User: One lysine on a helix of my target, the eukaryotic Ubiquitin-related modifier 1 homolog, faces a cluster of glutamates on an antibody Fv. How do the two proteins meet?

Target: MVWVYLQFSGGLETLFDNVKSHKVDIPSKKPDRTTVKSVVSYIQKKMLKKNPEMFLKGKELRPGILVLINDIDWELGGKEECIVESNDVVLFLSTLHGG

Starting Fv: VH: EVKLHQSGAELVNPGASVKISCKAPGYTFTLSEIEWVKQRPGHGLEWIGEILTNTGSTNYNEKFKDKATFTADTSSNTAYMQLSSLTSDDSAVYYCAKSPWDYWGQGTTVTVSS VL: DIELTQSPSSMYASLGERVTITCKASQDDVDVDNWFQQKPGKSPKTLIYHTDELADGVPSRFSGSGSGQDYSLIISSLEFEDMGIYYCLQFQYGIATFGGGTKLELK

This is the structural model for those sequences.
Amino acid sequence: MVWVYLQFSGGLETLFDNVKSHKVDIPSKKPDRTTVKSVVSYIQKKMLKKNPEMFLKGKELRPGILVLINDIDWELGGKEECIVESNDVVLFLSTLHGG
Amino acid sequence: EVKLHQSGAELVNPGASVKISCKAPGYTFTLSEIEWVKQRPGHGLEWIGEILTNTGSTNYNEKFKDKATFTADTSSNTAYMQLSSLTSDDSAVYYCAKSPWDYWGQGTTVTVSS
Amino acid sequence: DIELTQSPSSMYASLGERVTITCKASQDDVDVDNWFQQKPGKSPKTLIYHTDELADGVPSRFSGSGSGQDYSLIISSLEFEDMGIYYCLQFQYGIATFGGGTKLELK
């Protein structure tokens, strides 16, 4: 079991009743292999109850959402394959803007 | 092998309620997500819903939202399902399982007398 | 809501045959994550996680596959102990759905 803080911003918080930060336990058979992909799967299955198209494109994270792990861009750690550990803060920020 | 332990069989009158417990006997572990499943004799599996025991958050199958109520006692590592206003259609075996479905309870048979 | 249609509902097969059980989702934005085996009088047993990952202790003759709306459980060479009822499952958007089950009987 790996526990993390999930944060949502840039309008994404509206998908989760405007609660910006969530402490969650990510089920894992192999805790040392819990990734951002695992976190996205958890959100999709357990938390995302409305307007899933604002967060997902198909089964993957929608383009235009930035992911920061402890304030570090997930690109530096391999995006979906980034390992998450207990006490990590994972921020999902929508960068889609009008005009 | 870790298995979840459910409370014993229940024989109850129509209109009554029953509360089924689900616990990991002999072990202490965090119950984080408990699934509840119904199976009537000769029928398939039906998902009733789940409870996320660390938050108390619940998700119910719409069919069961007025029938089942989930609670959990984290100090005793036990999840509960209460079934209310029982009818003969509620006679079934009820299972609990720990997400991601790797541990199942032995089942609790509920029989509603006619 | 999401429906899973399992096919066939029952079948007979001989020892050593390749058996395929299918599960069709009503929508293409869900995963059929799990497959279960249930023998009479017993709790279900998990065979497959994440569409194609074998659970611990499950013989390698079992495999899962699928994407989009179409998913399968395959037994490459049927053994006597494989008789029982098989269920698929999806879990999406806070809601789980079981398939209707496939009863596998020895010919």

Advisor: Every structure and effect described here comes from computation, and none is confirmed by experiment. Heavy and light chain residues carry H: and L:, target residues have no prefix, and numbering is sequential along each chain.

That lysine is Lys46, which forms salt bridges with H:Glu33, H:Glu35 and H:Glu50. In CDR-L1, L:Asp31 pairs with Lys59 and L:Asp33 with Lys45. In CDR-L3, L:Tyr93 and L:Gly94 make backbone-to-backbone hydrogen bonds with Gln44 and Lys45, respectively. This design is the first reference, meaning the best so far.

User: What do L:p.Asp28Ser and L:p.Gly94Glu do?

Advisor: The variant ranks lower. Originally L:Asp28 only grazes Lys59, while L:Gly94 bonds to the Lys45 backbone. The variant cannot be placed reliably on the target, so its contacts offer no explanation.

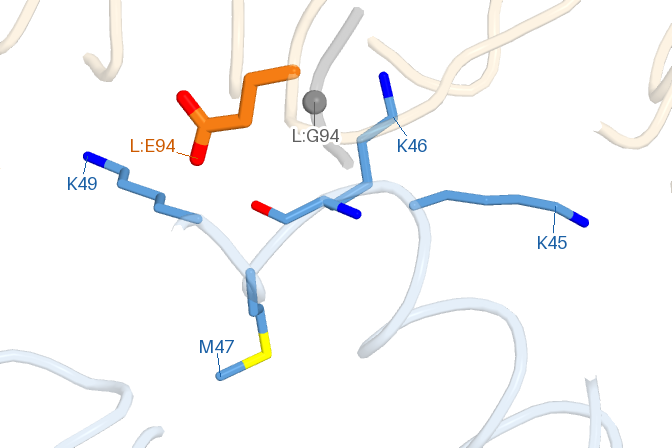
L:p.Gly94Glu is shown with Lys45, Lys46, Met47 and Lys49, with the old residue gray, the new one orange and the target blue. The close-ups each come from a single predicted structure, whose polar contacts are dashed; the text goes by what most predictions agree on, which may be fewer bonds.

User: And L:p.Asp31Leu with L:p.Asp33Glu?

Advisor: Predicted affinity is lower, and the starting design stays. Leucine removes the charge facing Lys59, and glutamate lengthens the acid facing Lys45. Either could disturb a salt bridge, but the modelled arrangement is too uncertain to tell.

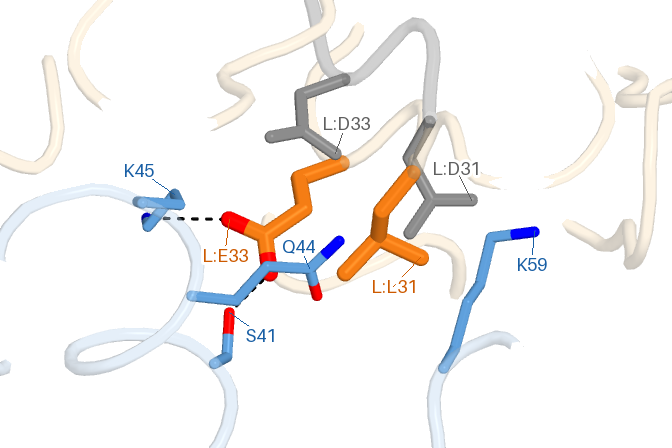
L:p.Asp31Leu and L:p.Asp33Glu appear with Gln44, Lys45 and Lys59.

User: What about H:p.Ser99Tyr in CDR-H3?

Advisor: This substitution is predicted to stabilize the complex and is carried forward. Serine hardly reaches Lys46, whereas tyrosine rests against both Lys46 and Pro27. The ring probably fills space between the proline and the lysine's hydrocarbon stem. Elsewhere, H:Leu31 gains contact with Lys23, and H:Glu33 loses its packing against Lys46.

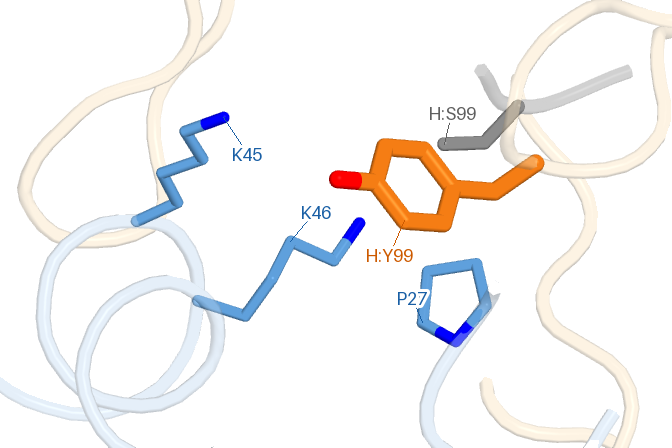
H:p.Ser99Tyr is drawn with Pro27, Lys45 and Lys46.

User: How do H:p.Phe29Leu, H:p.Leu31Gly, L:p.Ala55Glu and L:p.Phe91Glu fare together?

Advisor: The variant ranks higher and becomes the reference. L:Glu91 keeps the phenylalanine's contact with Lys45 and forms a salt bridge to Lys46, while H:Glu33 loses its own. In CDR-L2, L:Glu55 pairs with Lys29, which alanine only brushes. In CDR-H1, H:Gly31 gives up packing against Lys23 and Asp25, and neither residue at H:29 steadily meets the target. The new charge pairs plausibly explain the gain, though no substitution is isolated.

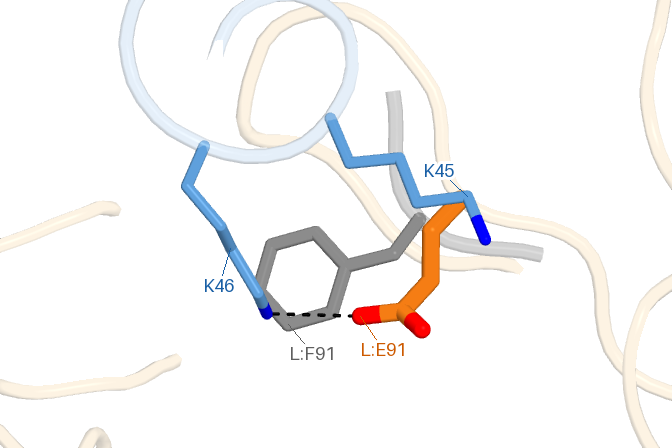
L:p.Phe91Glu is shown beside Lys45 and Lys46.

User: What happens with H:p.Glu33Ser and H:p.Tyr99Phe?

Advisor: The predicted effect is about neutral, so the reference stands. H:Ser33 hydrogen-bonds to Lys46, replacing glutamate's contacts with Tyr42 and Lys46. H:Phe99 still lies against Pro27 and Lys46, and meets Lys45 instead of Tyr42. The tyrosine hydroxyl may be dispensable, unless the two changes offset each other.

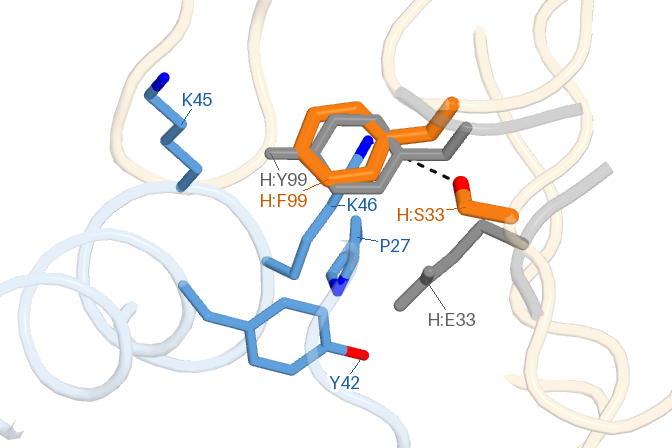
H:p.Tyr99Phe and H:p.Glu33Ser appear with Pro27, Tyr42, Lys45 and Lys46.

User: And H:p.Tyr99Asn with L:p.Asp33Ser?

Advisor: Predicted affinity is far lower. Asparagine loses the ring's contacts with Pro27 and Tyr42 and scarcely reaches Lys46, while serine loses the Lys45 salt bridge. H:Glu33 regains its bridge to Lys46 but leaves Tyr42. Removing both packing and a charge pair probably accounts for the large drop.

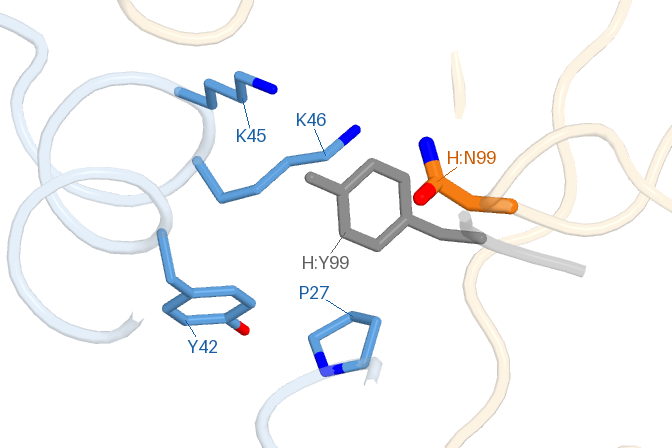
H:p.Tyr99Asn is drawn with Pro27, Tyr42, Lys45 and Lys46.

User: What about H:p.Leu52Gln and L:p.Tyr93Trp?

Advisor: This pair ranks lower. Position H:52, in CDR-H2, only skims Tyr42 either way. Tryptophan keeps the backbone bond to Gln44 and the packing against Leu48 and Pro52, so the contacts leave the result unexplained.

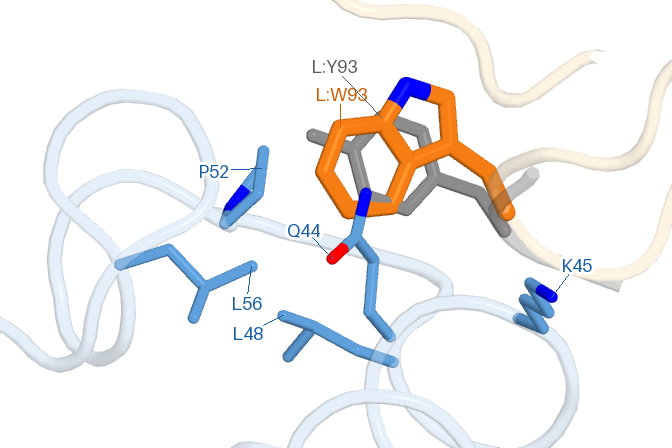
L:p.Tyr93Trp is shown with Gln44, Leu48, Pro52 and Leu56.

User: What does H:p.Pro100Ala do alone?

Advisor: It is predicted to destabilize the complex. The CDR-H3 proline sits against Pro27, which alanine only grazes. Its neighbor H:Tyr99 also leaves Pro27, Tyr42 and Lys46 for Met1. Because proline restricts the backbone, it may be holding the loop in the shape that positions this tyrosine.

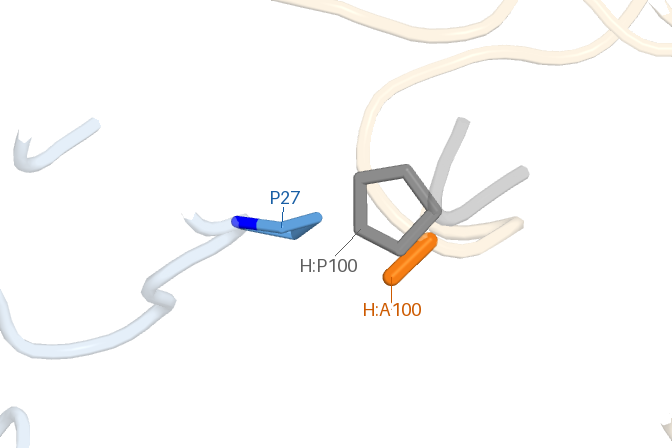
H:p.Pro100Ala appears beside Pro27.

User: How about H:p.Ser57Arg, L:p.Asp31Gln, L:p.Tyr93Leu and L:p.Gly94Phe?

Advisor: The predicted effect is negative. H:Arg57 gains a hydrogen bond to the Lys46 backbone, and L:Phe94 reaches Lys46, Met47 and Lys49. However, the Fv shifts, the CDR-L3 backbone bonds to Gln44 and Lys45 disappear, L:Leu93 misses Leu48, and L:Gln31 touches Lys59 without a salt bridge. Those losses seem to outweigh the added contacts.

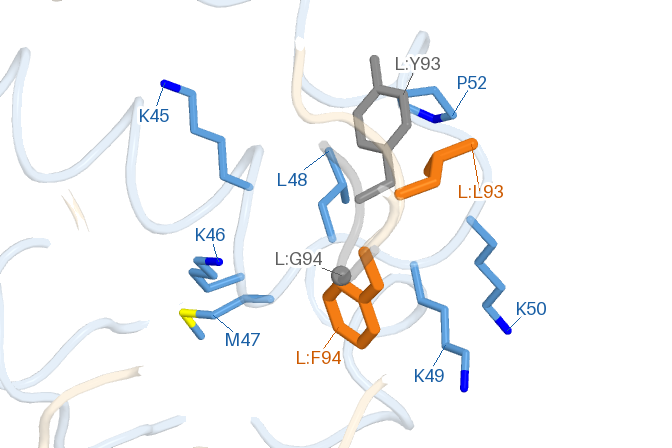
L:p.Tyr93Leu and L:p.Gly94Phe are drawn with Lys45 through Lys50 and Pro52.

User: And L:p.Asp31Leu with L:p.Tyr49Phe?

Advisor: The variant ranks lower. Leucine lies against Gln44, Lys45 and Lys59 but cannot keep the Lys59 salt bridge. At framework position L:49, either ring contacts Lys29. The lost charge pair is the visible suspect, although leucine's lack of polarity or the missing tyrosine hydroxyl could matter instead.

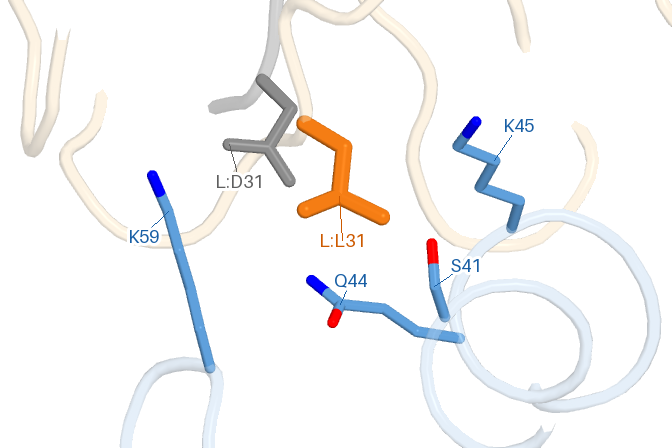
L:p.Asp31Leu is shown with Ser41, Gln44, Lys45 and Lys59.

User: What follows from L:p.Gly94Met and L:p.Ile95Lys?

Advisor: Predicted affinity is higher, and both enter the reference. Methionine keeps glycine's backbone bond to Lys45 and adds packing against Lys46, Met47 and Lys49, although H:Asn59 loses its hydrogen bond to Lys49. L:Lys95 has no steady partner, where isoleucine brushes Lys45. A flexible side chain that covers more surface without breaking the backbone pairing is the likelier cause, but the two substitutions are not separated.

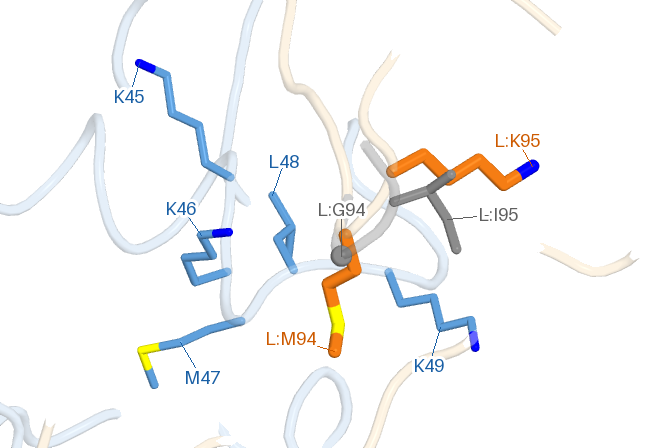
L:p.Gly94Met and L:p.Ile95Lys appear with Lys45 through Lys49.

User: What about L:p.Asp31Asn and L:p.Met94Leu?

Advisor: The variant ranks about the same and is not carried forward. Leucine reproduces methionine's contacts. Asparagine loses the Lys59 salt bridge but hydrogen-bonds to Gln44 and touches Lys45, while the L:Val30 backbone picks up Lys59. Other polar contacts can apparently stand in for that charge pair.

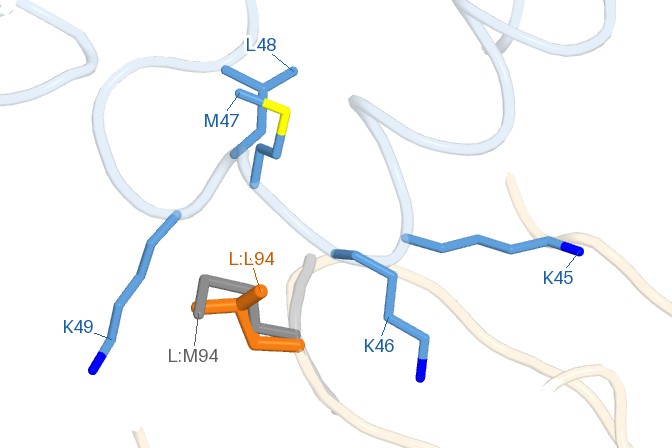
L:p.Met94Leu is drawn with Lys45 through Lys49.

User: How do H:p.Gly31His, H:p.Ser32Asp, H:p.Pro100Leu and L:p.Tyr49Arg fare?

Advisor: They are predicted to destabilize the complex greatly. Histidine gains a hydrogen bond to Asp25, position H:32 stays peripheral, and H:Leu100 still meets Pro27. Arginine, though, loses the ring's packing against Lys29 and brings a like charge near it. Contacts of H:Glu33 with Tyr42 and L:Tyr93 with Gln44 also thin out. Repulsion and a looser CDR-H3 are both plausible causes.

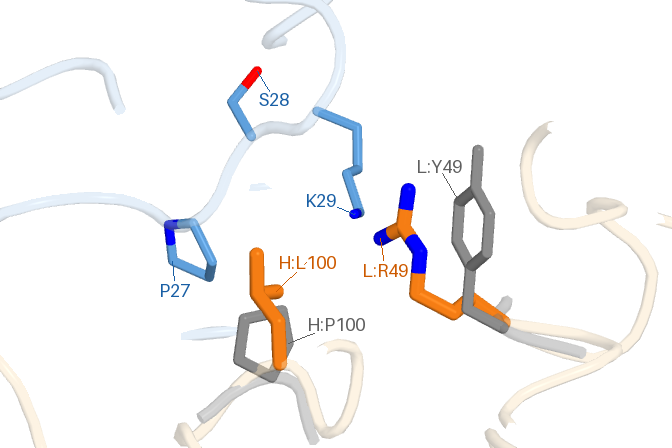
H:p.Pro100Leu and L:p.Tyr49Arg are shown with Pro27, Ser28 and Lys29.

User: And H:p.Gly31Leu, H:p.Tyr99Asp, L:p.Glu55Asp and L:p.Met94Gly?

Advisor: Their predicted effect is negative. H:Asp99 keeps Pro27 and bridges to Lys46 but loses Tyr42. Glycine gives up methionine's packing, while H:Asn59 regains Lys49. L:Asp55 still pairs with Lys29, and H:Leu31 finds no steady partner. Another acid at Lys46 does not appear to repay the lost packing.

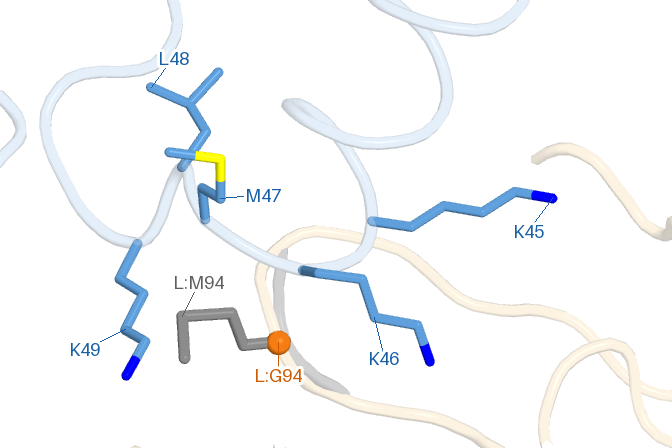
L:p.Met94Gly appears with Lys45 through Lys49.

User: What do H:p.Asp102Gln and L:p.Tyr49Gln do?

Advisor: Predicted affinity is lower. Lys29 loses both its salt bridge to H:Asp102 and the tyrosine ring beside it. A new hydrogen bond from the L:Leu54 backbone to that lysine seems too little to compensate.

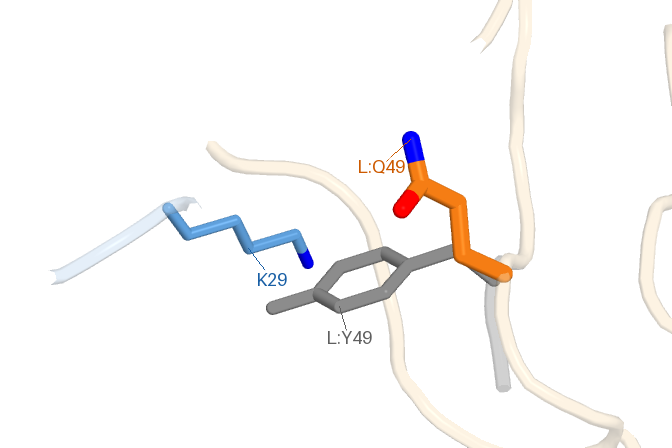
L:p.Tyr49Gln is drawn beside Lys29.

User: Which design is best overall, and what does this target want?

Advisor: The best design carries H:p.Phe29Leu, H:p.Leu31Gly, H:p.Ser99Tyr, L:p.Ala55Glu, L:p.Phe91Glu, L:p.Gly94Met and L:p.Ile95Lys. It ranks far higher than the start, and its interface is predicted with confidence.

Final Fv: VH: EVKLHQSGAELVNPGASVKISCKAPGYTLTGSEIEWVKQRPGHGLEWIGEILTNTGSTNYNEKFKDKATFTADTSSNTAYMQLSSLTSDDSAVYYCAKYPWDYWGQGTTVTVSS VL: DIELTQSPSSMYASLGERVTITCKASQDDVDVDNWFQQKPGKSPKTLIYHTDELEDGVPSRFSGSGSGQDYSLIISSLEFEDMGIYYCLQEQYMKATFGGGTKLELK

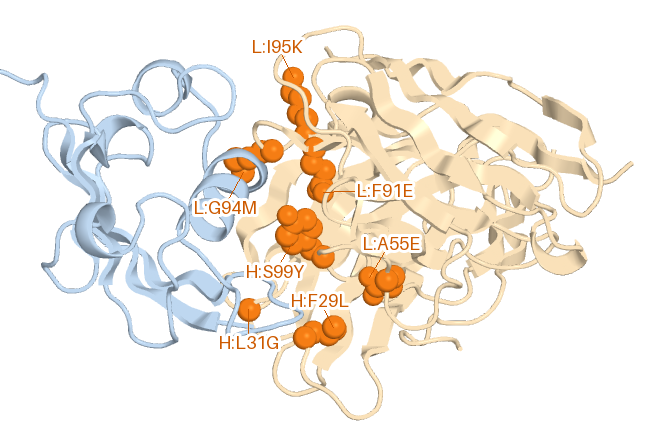
The whole final complex shows the target in pale blue, the binder in pale orange and the side chains that differ from the start as orange spheres.

The predictions favor acids facing this lysine-rich surface: H:Glu35, H:Glu50 and L:Glu91 at Lys46, L:Asp33 at Lys45, and L:Glu55 and H:Asp102 at Lys29. Near Lys59, L:31 suits aspartate and perhaps asparagine.

They also favor close packing around those charges. That means an aromatic ring at H:99 between Pro27 and Lys46, proline at H:100, tyrosines at L:49 and L:93, and methionine or leucine at L:94, with the CDR-L3 backbone still paired to Gln44 and Lys45.

Judging mostly from combined substitutions, they disfavor small polar residues at H:99, leucine at L:31, arginine or glutamine at L:49, and bulk that gains contact at the cost of the backbone hydrogen bonds.